Student: The target is 1-phosphofructokinase from Lactobacillales.

Target sequence: MKLESLDQIEKYARELLAKGAQNVIISMAGDGALLVTSEGAYFAKPIKGTVKNSVGAGDSMVAGFTGEFVKSKDAVEAFKWGVACGTATTFSDDLATAEFIKEIYEKVEVEKR

Starting binder: HPPINVIIPNPDEIDEEGWLPVRVVRLEEEEDGIVRVEEYVGRFNVRTGELRLRLRRVSRLRL

All structures and binding changes here are computed predictions, not measurements.

The first design carries P9V, L61E and L63Q. Binder Pro9 rests on target Ile25 and Phe65, binder Leu61 has no steady partner, and binder Leu63 touches target Met1. What happens?

Tutor: Predicted binding improves, and this becomes the working design. Val9 keeps target Phe65 and forms backbone hydrogen bonds with target Asn23. Proline lacks a backbone NH, so replacing it plausibly extends the pairing between the binder's first strand and the target's strand. Glu61 now meets target Met1, while Gln63 only grazes that end of the target. No single mutation can take the credit.

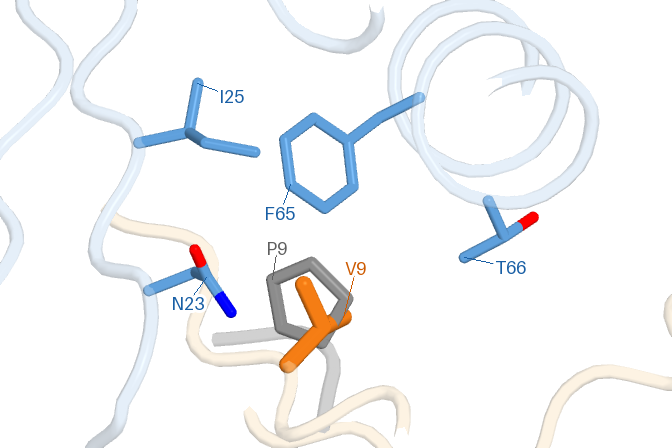
P9V beside target Asn23, Ile25 and Phe65, with the old side chain gray, the new one orange and target residues blue. Here and below, any dashes link polar atoms that lie close in one sampled model; the description keeps to bonds found in a majority of the models.

Student: What about V6W with V9H? Val6 lies against target Tyr12 and Ile26, and Val9 against target Asn23 and Phe65.

Tutor: The design ranks far lower. It has no reliable placement on the target, so there are no contacts to explain the result. The larger rings may crowd the paired strands.

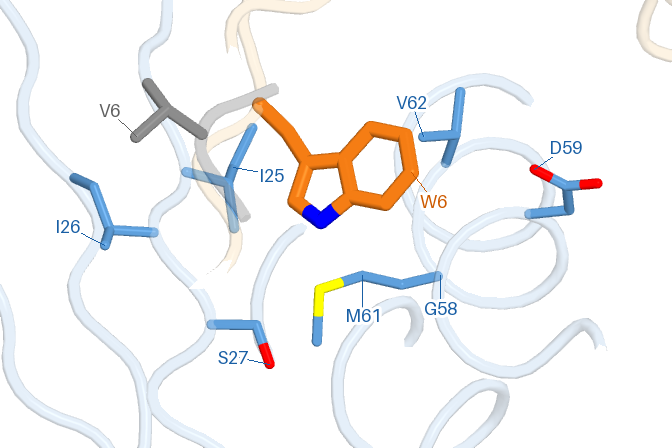
V6W with target Ile25, Ile26, Ser27 and Val62.

Student: Next are N5Q, I8D and L27W. Asn5 pairs its backbone with target Ser27, Ile8 touches target Leu16 and Ala21, and Leu27 touches target Leu3.

Tutor: Predicted binding is essentially unchanged, so the working design stays. The binder shifts: Gln5 pairs with target Ile25, Asp8 hydrogen-bonds to the backbone of target Gln22, and Trp27 hydrogen-bonds to target Tyr12 while leaning on Leu16. The new contacts may simply offset those lost.

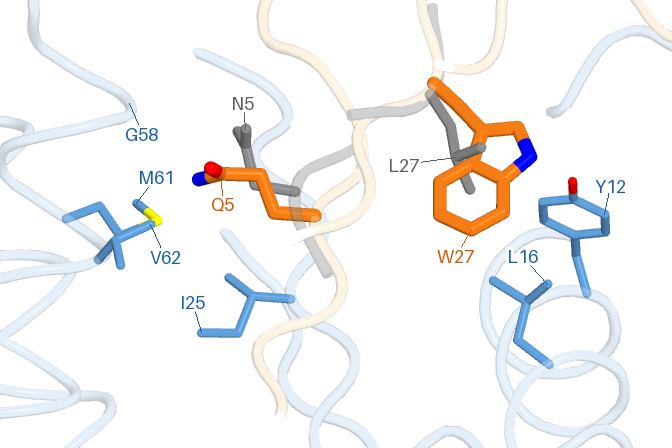
N5Q and L27W with target Tyr12, Leu16 and Ile25.

Student: And I7K, I8Y and V25M? Ile7 pairs with target Ile25 and sits against Met61 and Val62. Ile8 touches target Leu16 and Ala21, and Val25 grazes target Tyr12.

Tutor: This is a much poorer predicted binder, with no dependable pose. Putting a charged lysine against a hydrophobic patch is a plausible cause, though the other mutations could contribute.

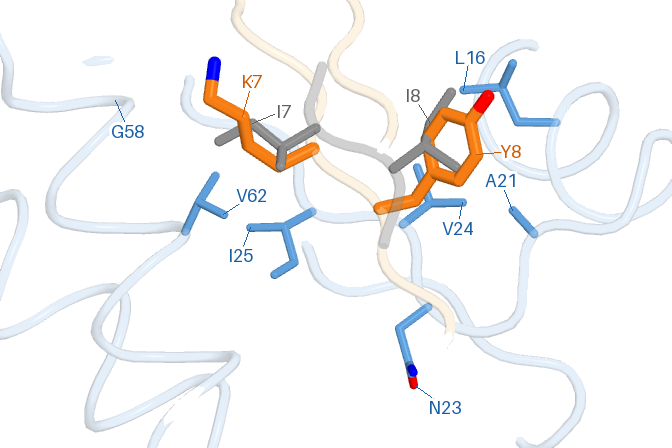
I7K and I8Y with target Leu16, Ala21, Ile25 and Val62.

Student: How do I4M and P11W fare? Ile4 only brushes the target around Leu3, Ile9 and Met28, and Pro11, in a loop, touches target Phe69.

Tutor: The modelled interaction gets stronger, and both join the working design. Met4 settles against target Leu3, Ile9 and Met28, perhaps because its flexible chain reaches farther. Trp11 hydrogen-bonds with target Gln22 and Asn23 and covers Phe65, Thr66 and Phe69. Either mutation could supply the gain.

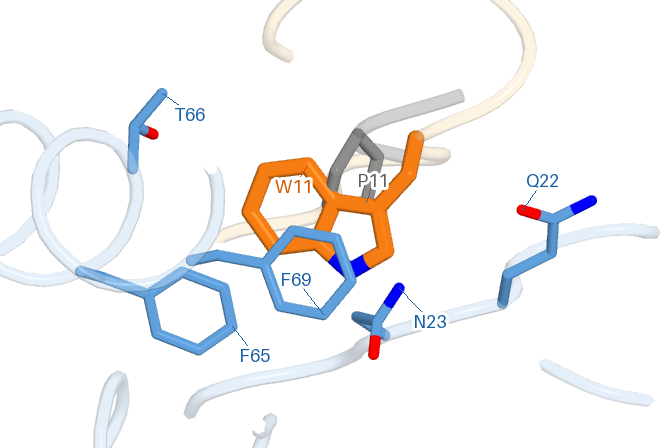
P11W with target Gln22, Asn23, Phe65 and Phe69.

Student: Then come W11V, D12N and I14P, all in that loop. Trp11 has those contacts, Asp12 hydrogen-bonds to target Gln22, and Ile14 has no regular partner.

Tutor: Together they are predicted to improve binding greatly, and they are carried forward. Val11 hardly reaches target Phe69, but Asn12 lies against target Phe69 and Lys73, with a backbone hydrogen bond to the lysine. Pro14 meets target Val70, and binder Glu13 gains a salt bridge to target Lys73. The loop, perhaps stiffened by proline, seems to fit the end of the target helix better even without tryptophan.

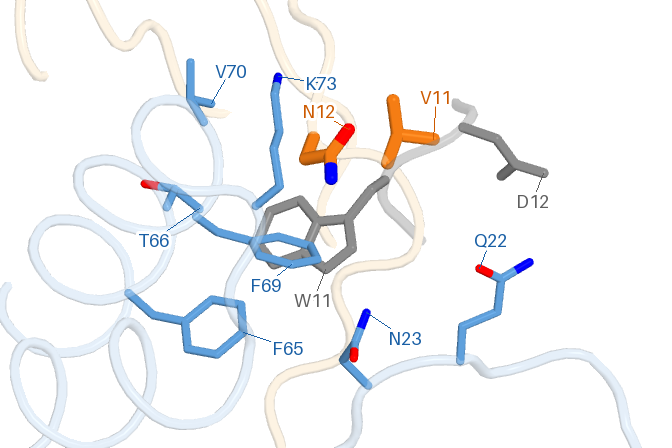
W11V and D12N with target Gln22, Phe69, Val70 and Lys73.

Student: What of V6T and N12E? Val6 touches target Ile26, and Asn12 holds target Phe69 and Lys73.

Tutor: Predicted binding is sharply reduced. Thr6 keeps target Ile26 and adds Tyr12, but Glu12 has no lasting contact. Losing the asparagine's contacts may be costly, as may placing a hydroxyl on a hydrophobic surface.

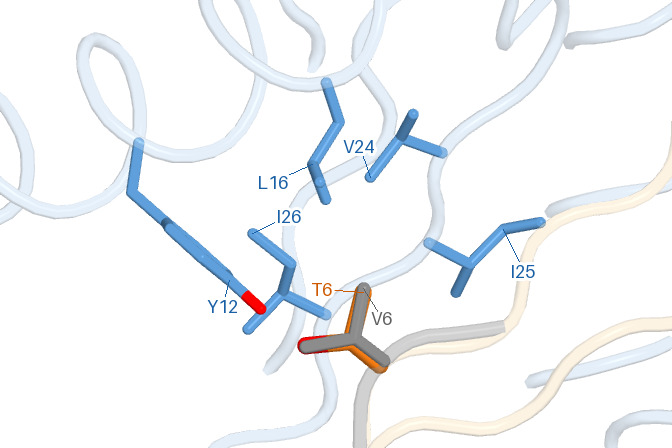
V6T with target Tyr12, Leu16 and Ile26.

Student: Suppose the mutations are F44L and E61Y. Phe44 covers target Val62, Ala63 and Thr66, while Glu61 touches target Met1.

Tutor: That design ranks much lower. The binder sits differently, with Leu44 on target Leu16 and Tyr61 skimming target Thr66 and Val70. The phenylalanine ring may be needed to seat the binder on the helix, but its effect is not isolated.

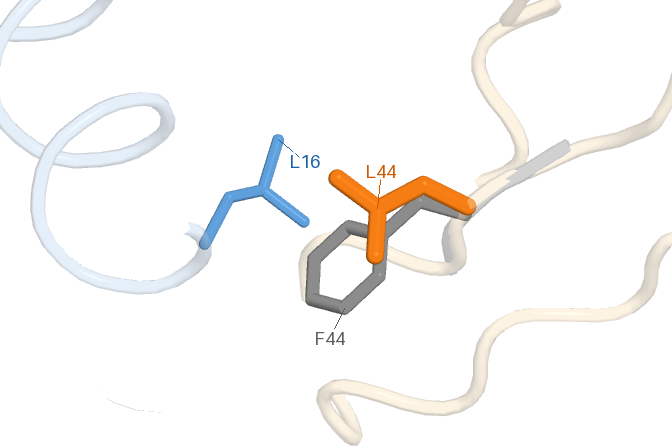
F44L with target Leu16.

Student: And N12E with E61F? Asn12 contacts target Phe69 and Lys73, and Glu61 contacts target Met1.

Tutor: The modelled interaction gets far weaker. The binder adopts another pose, where neither new residue engages the target steadily. Both original residues may help hold it in place.

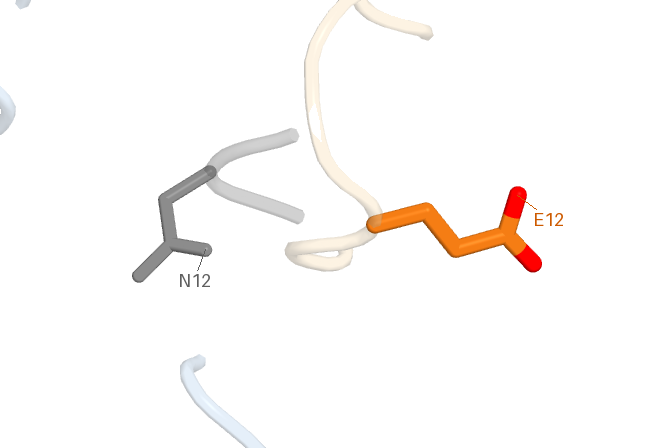
Close-up of the binder's N12E mutation.

Student: What do N12Q and L51I do? Asn12 has the same partners, and Leu51 rests on target Asp59.

Tutor: They are predicted to impair binding. Ile51 keeps target Asp59 and adds Val62, whereas Gln12 loses hold of the target. Glutamine retains the amide but is longer, which suggests that fit matters at position 12.

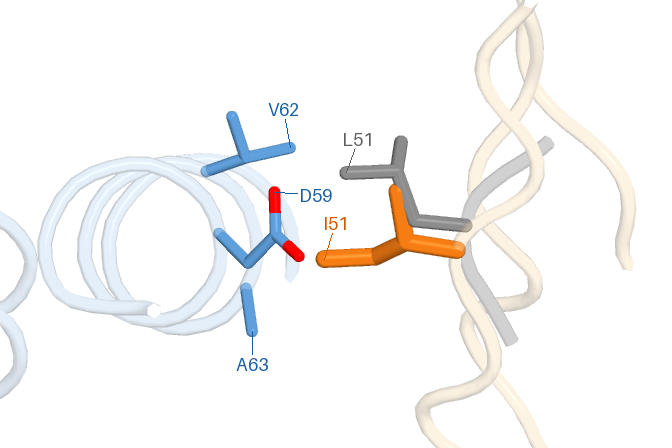
L51I with target Asp59, Val62 and Ala63.

Student: Consider M4I, V6W and F44I. Met4 touches target Leu3, Ile9, Ile26 and Met28; Val6 touches target Ile26; Phe44 covers target Val62, Ala63 and Thr66.

Tutor: The result is a far poorer predicted binder. In a different pose, Ile4 meets target Gln22 and Phe69, Trp6 spreads over a target patch including Ile25 and Phe65, and Ile44 grazes target Tyr12 and Leu16. The tryptophan's broad contact apparently cannot replace the original fit.

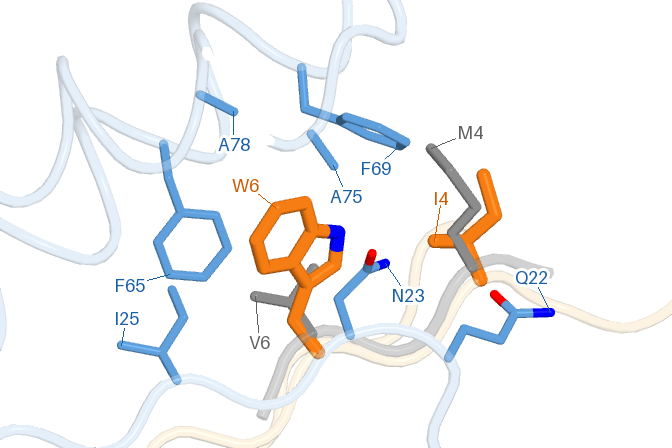
V6W and M4I with target Gln22, Ile25, Phe65 and Phe69.

Student: How about I8H and L20K? Ile8 sits on target Ala21, and Leu20 on target Thr66 and Val70.

Tutor: Predicted binding is greatly reduced. The binder relocates, with His8 hydrogen-bonding to target Ser27 and touching Val62, while Lys20 finds no stable partner. Both mutations put polar groups on largely nonpolar contacts, which probably disfavors the original arrangement.

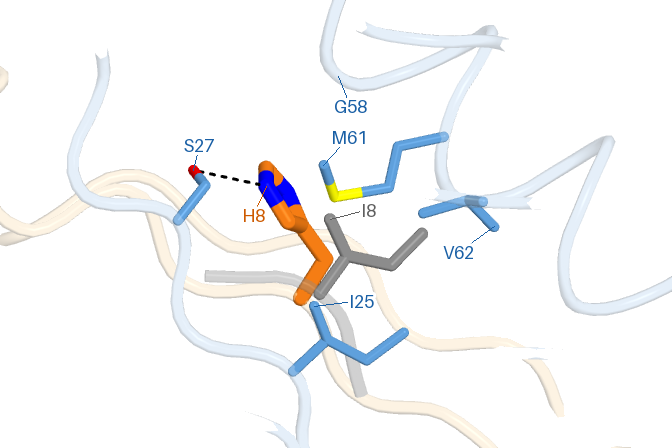
I8H with target Ser27 and Val62.

Student: Now M4F, V6T and E61F. Met4 lies among target Leu3, Ile9, Ile26 and Met28, Val6 on target Ile26, and Glu61 on target Met1.

Tutor: This ranks far below the working design. The pose changes: Phe4 pairs its backbone with target Gln22, Thr6 brushes target Asn23 and Ile25, and Phe61 has no steady contact. A rigid ring may not fit where methionine does, although V6T and E61F also appear in other low-ranking designs.

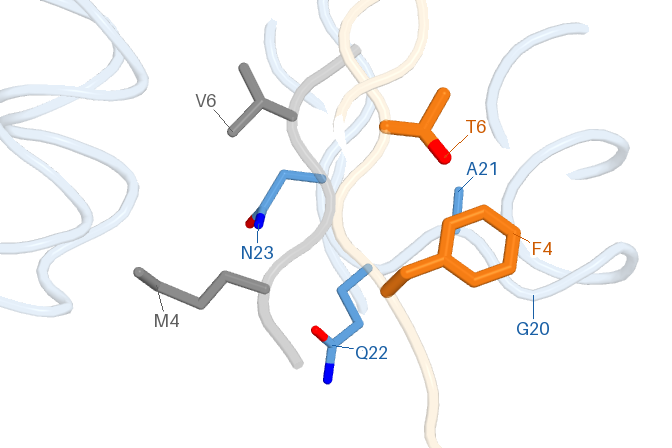
M4F and V6T with target Ala21, Gln22 and Asn23.

Student: What follows from N12Y and E61D, given Asn12 on target Phe69 and Lys73, and Glu61 on target Met1?

Tutor: The modelled interaction weakens. Neither replacement keeps a regular partner, and binder Glu13 loses its salt bridge to target Lys73. Tyrosine may disturb the loop's fit, and aspartate, despite keeping the charge, may be too short to reach target Met1.

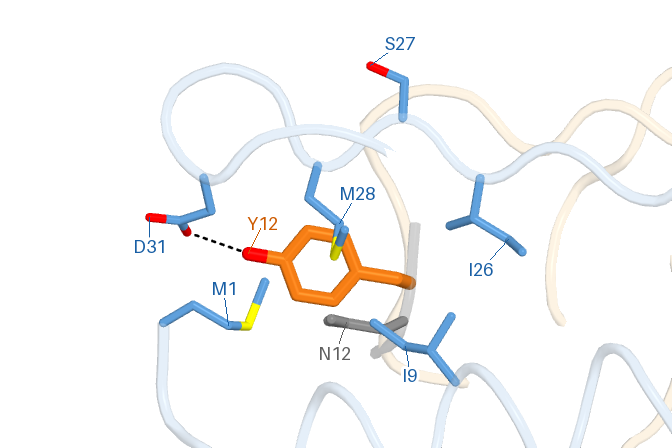
N12Y with target Met1, Ile9, Ile26 and Met28.

Student: Take V6L, I8M and Q63L. The old residues touch target Ile26, Ala21 and Met1, respectively.

Tutor: They are predicted to impair binding severely. The binder docks differently, with Leu6 and Met8 both around target Ile25 and Val62, and Leu63 on target Val70. Hydrophobicity alone seems insufficient. Valine and isoleucine branch near the backbone and favor strands, which may help maintain the pairing.

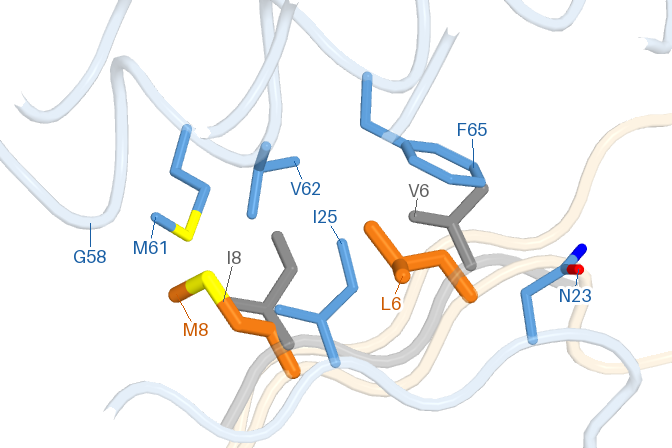
V6L and I8M with target Ile25, Met61, Val62 and Phe65.

Student: And N5D, I7V and L27N? Asn5 pairs with target Ser27, Ile7 engages target Ile25, Met61 and Val62, and Leu27 touches target Leu3 and Tyr12.

Tutor: It is a much poorer predicted binder. The strand slips, so Asp5 pairs with target Asn23, and Val7 pairs with target Asn23 and Ile25 while facing Leu16 and Ala21. Asn27 merely skims the target helix around Phe69. Reduced hydrophobic bulk at binder positions 7 and 27 may permit the slip.

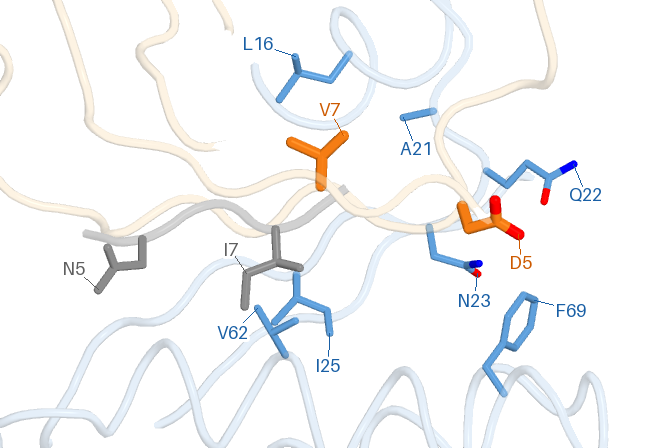
I7V and N5D with target Leu16, Ala21, Asn23 and Ile25.

Student: What about V25Y, E61F and Q63L? Val25 grazes target Tyr12, while Glu61 and Gln63 touch target Met1.

Tutor: The design ranks far lower. In another pose, Tyr25 meets target Val62, Leu63 meets target Gly67 and Val70, and Phe61 lacks a consistent partner. Losing the contacts at the target's amino terminus may contribute.

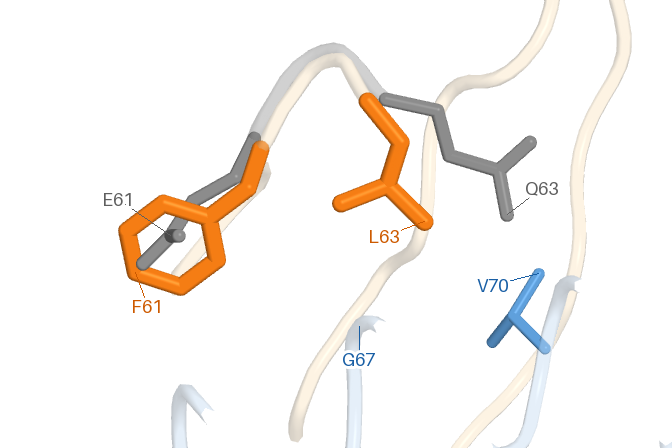
Q63L and E61F with target Gly67 and Val70.

Student: How do V9Q and N12D compare? Val9 pairs with target Asn23 and touches Phe65, Thr66 and Phe69. Asn12 contacts target Phe69 and Lys73.

Tutor: Predicted binding is much reduced. The binder shifts, Gln9 ends up on target Ala57, and Asp12 is left without a steady contact. The aromatic patch probably suits valine better than polar glutamine, but the change at position 12 could matter as much.

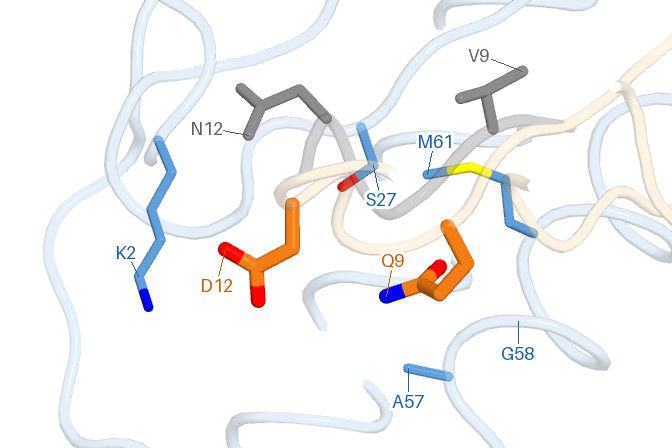
V9Q and N12D with target Ser27, Ala57, Gly58 and Met61.

Student: Which design is best overall?

Tutor: The working design reached with W11V, D12N and I14P. Relative to the start it carries I4M, P9V, P11V, D12N, I14P, L61E and L63Q. It ranks far higher, and its interface is confidently predicted.

Its sequence: HPPMNVIIVNVNEPDEEGWLPVRVVRLEEEEDGIVRVEEYVGRFNVRTGELRLRLRRVSRERQ

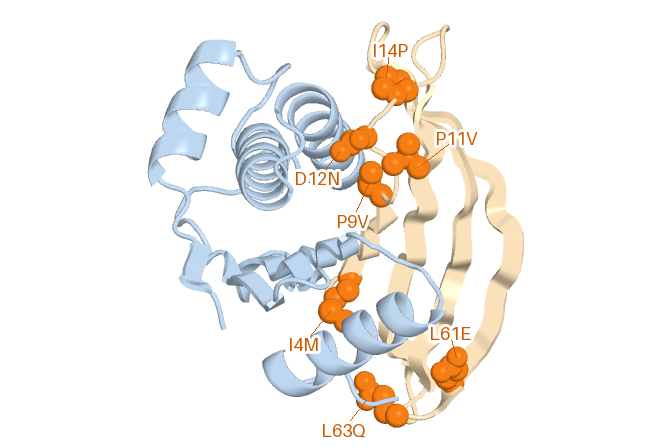
The final complex, with the target pale blue, the binder pale orange and side chains that differ from the start as orange spheres.

Student: So what does this target want from a binder?

Tutor: The predictions favor a strand whose positions 5, 7 and 9 pair with the backbone of target Ser27, Ile25 and Asn23. Along it they favor flexible, hydrophobic Met4 and branched Val6, Ile7, Ile8 and Val9. In the following loop, binder Asn12, Glu13 and Pro14 fit around target Phe69, Val70 and Lys73. Nonpolar binder Leu20 and Phe44 cover the same helix, while binder Glu61 and Gln63 meet target Met1.

They disfavor designs that enlarge position 6, put lysine at 7 or 20, make position 9 polar, shrink Phe44, or replace Asn12 or Glu61, even with close relatives. Because the mutations always come in groups, each single-position preference remains an inference.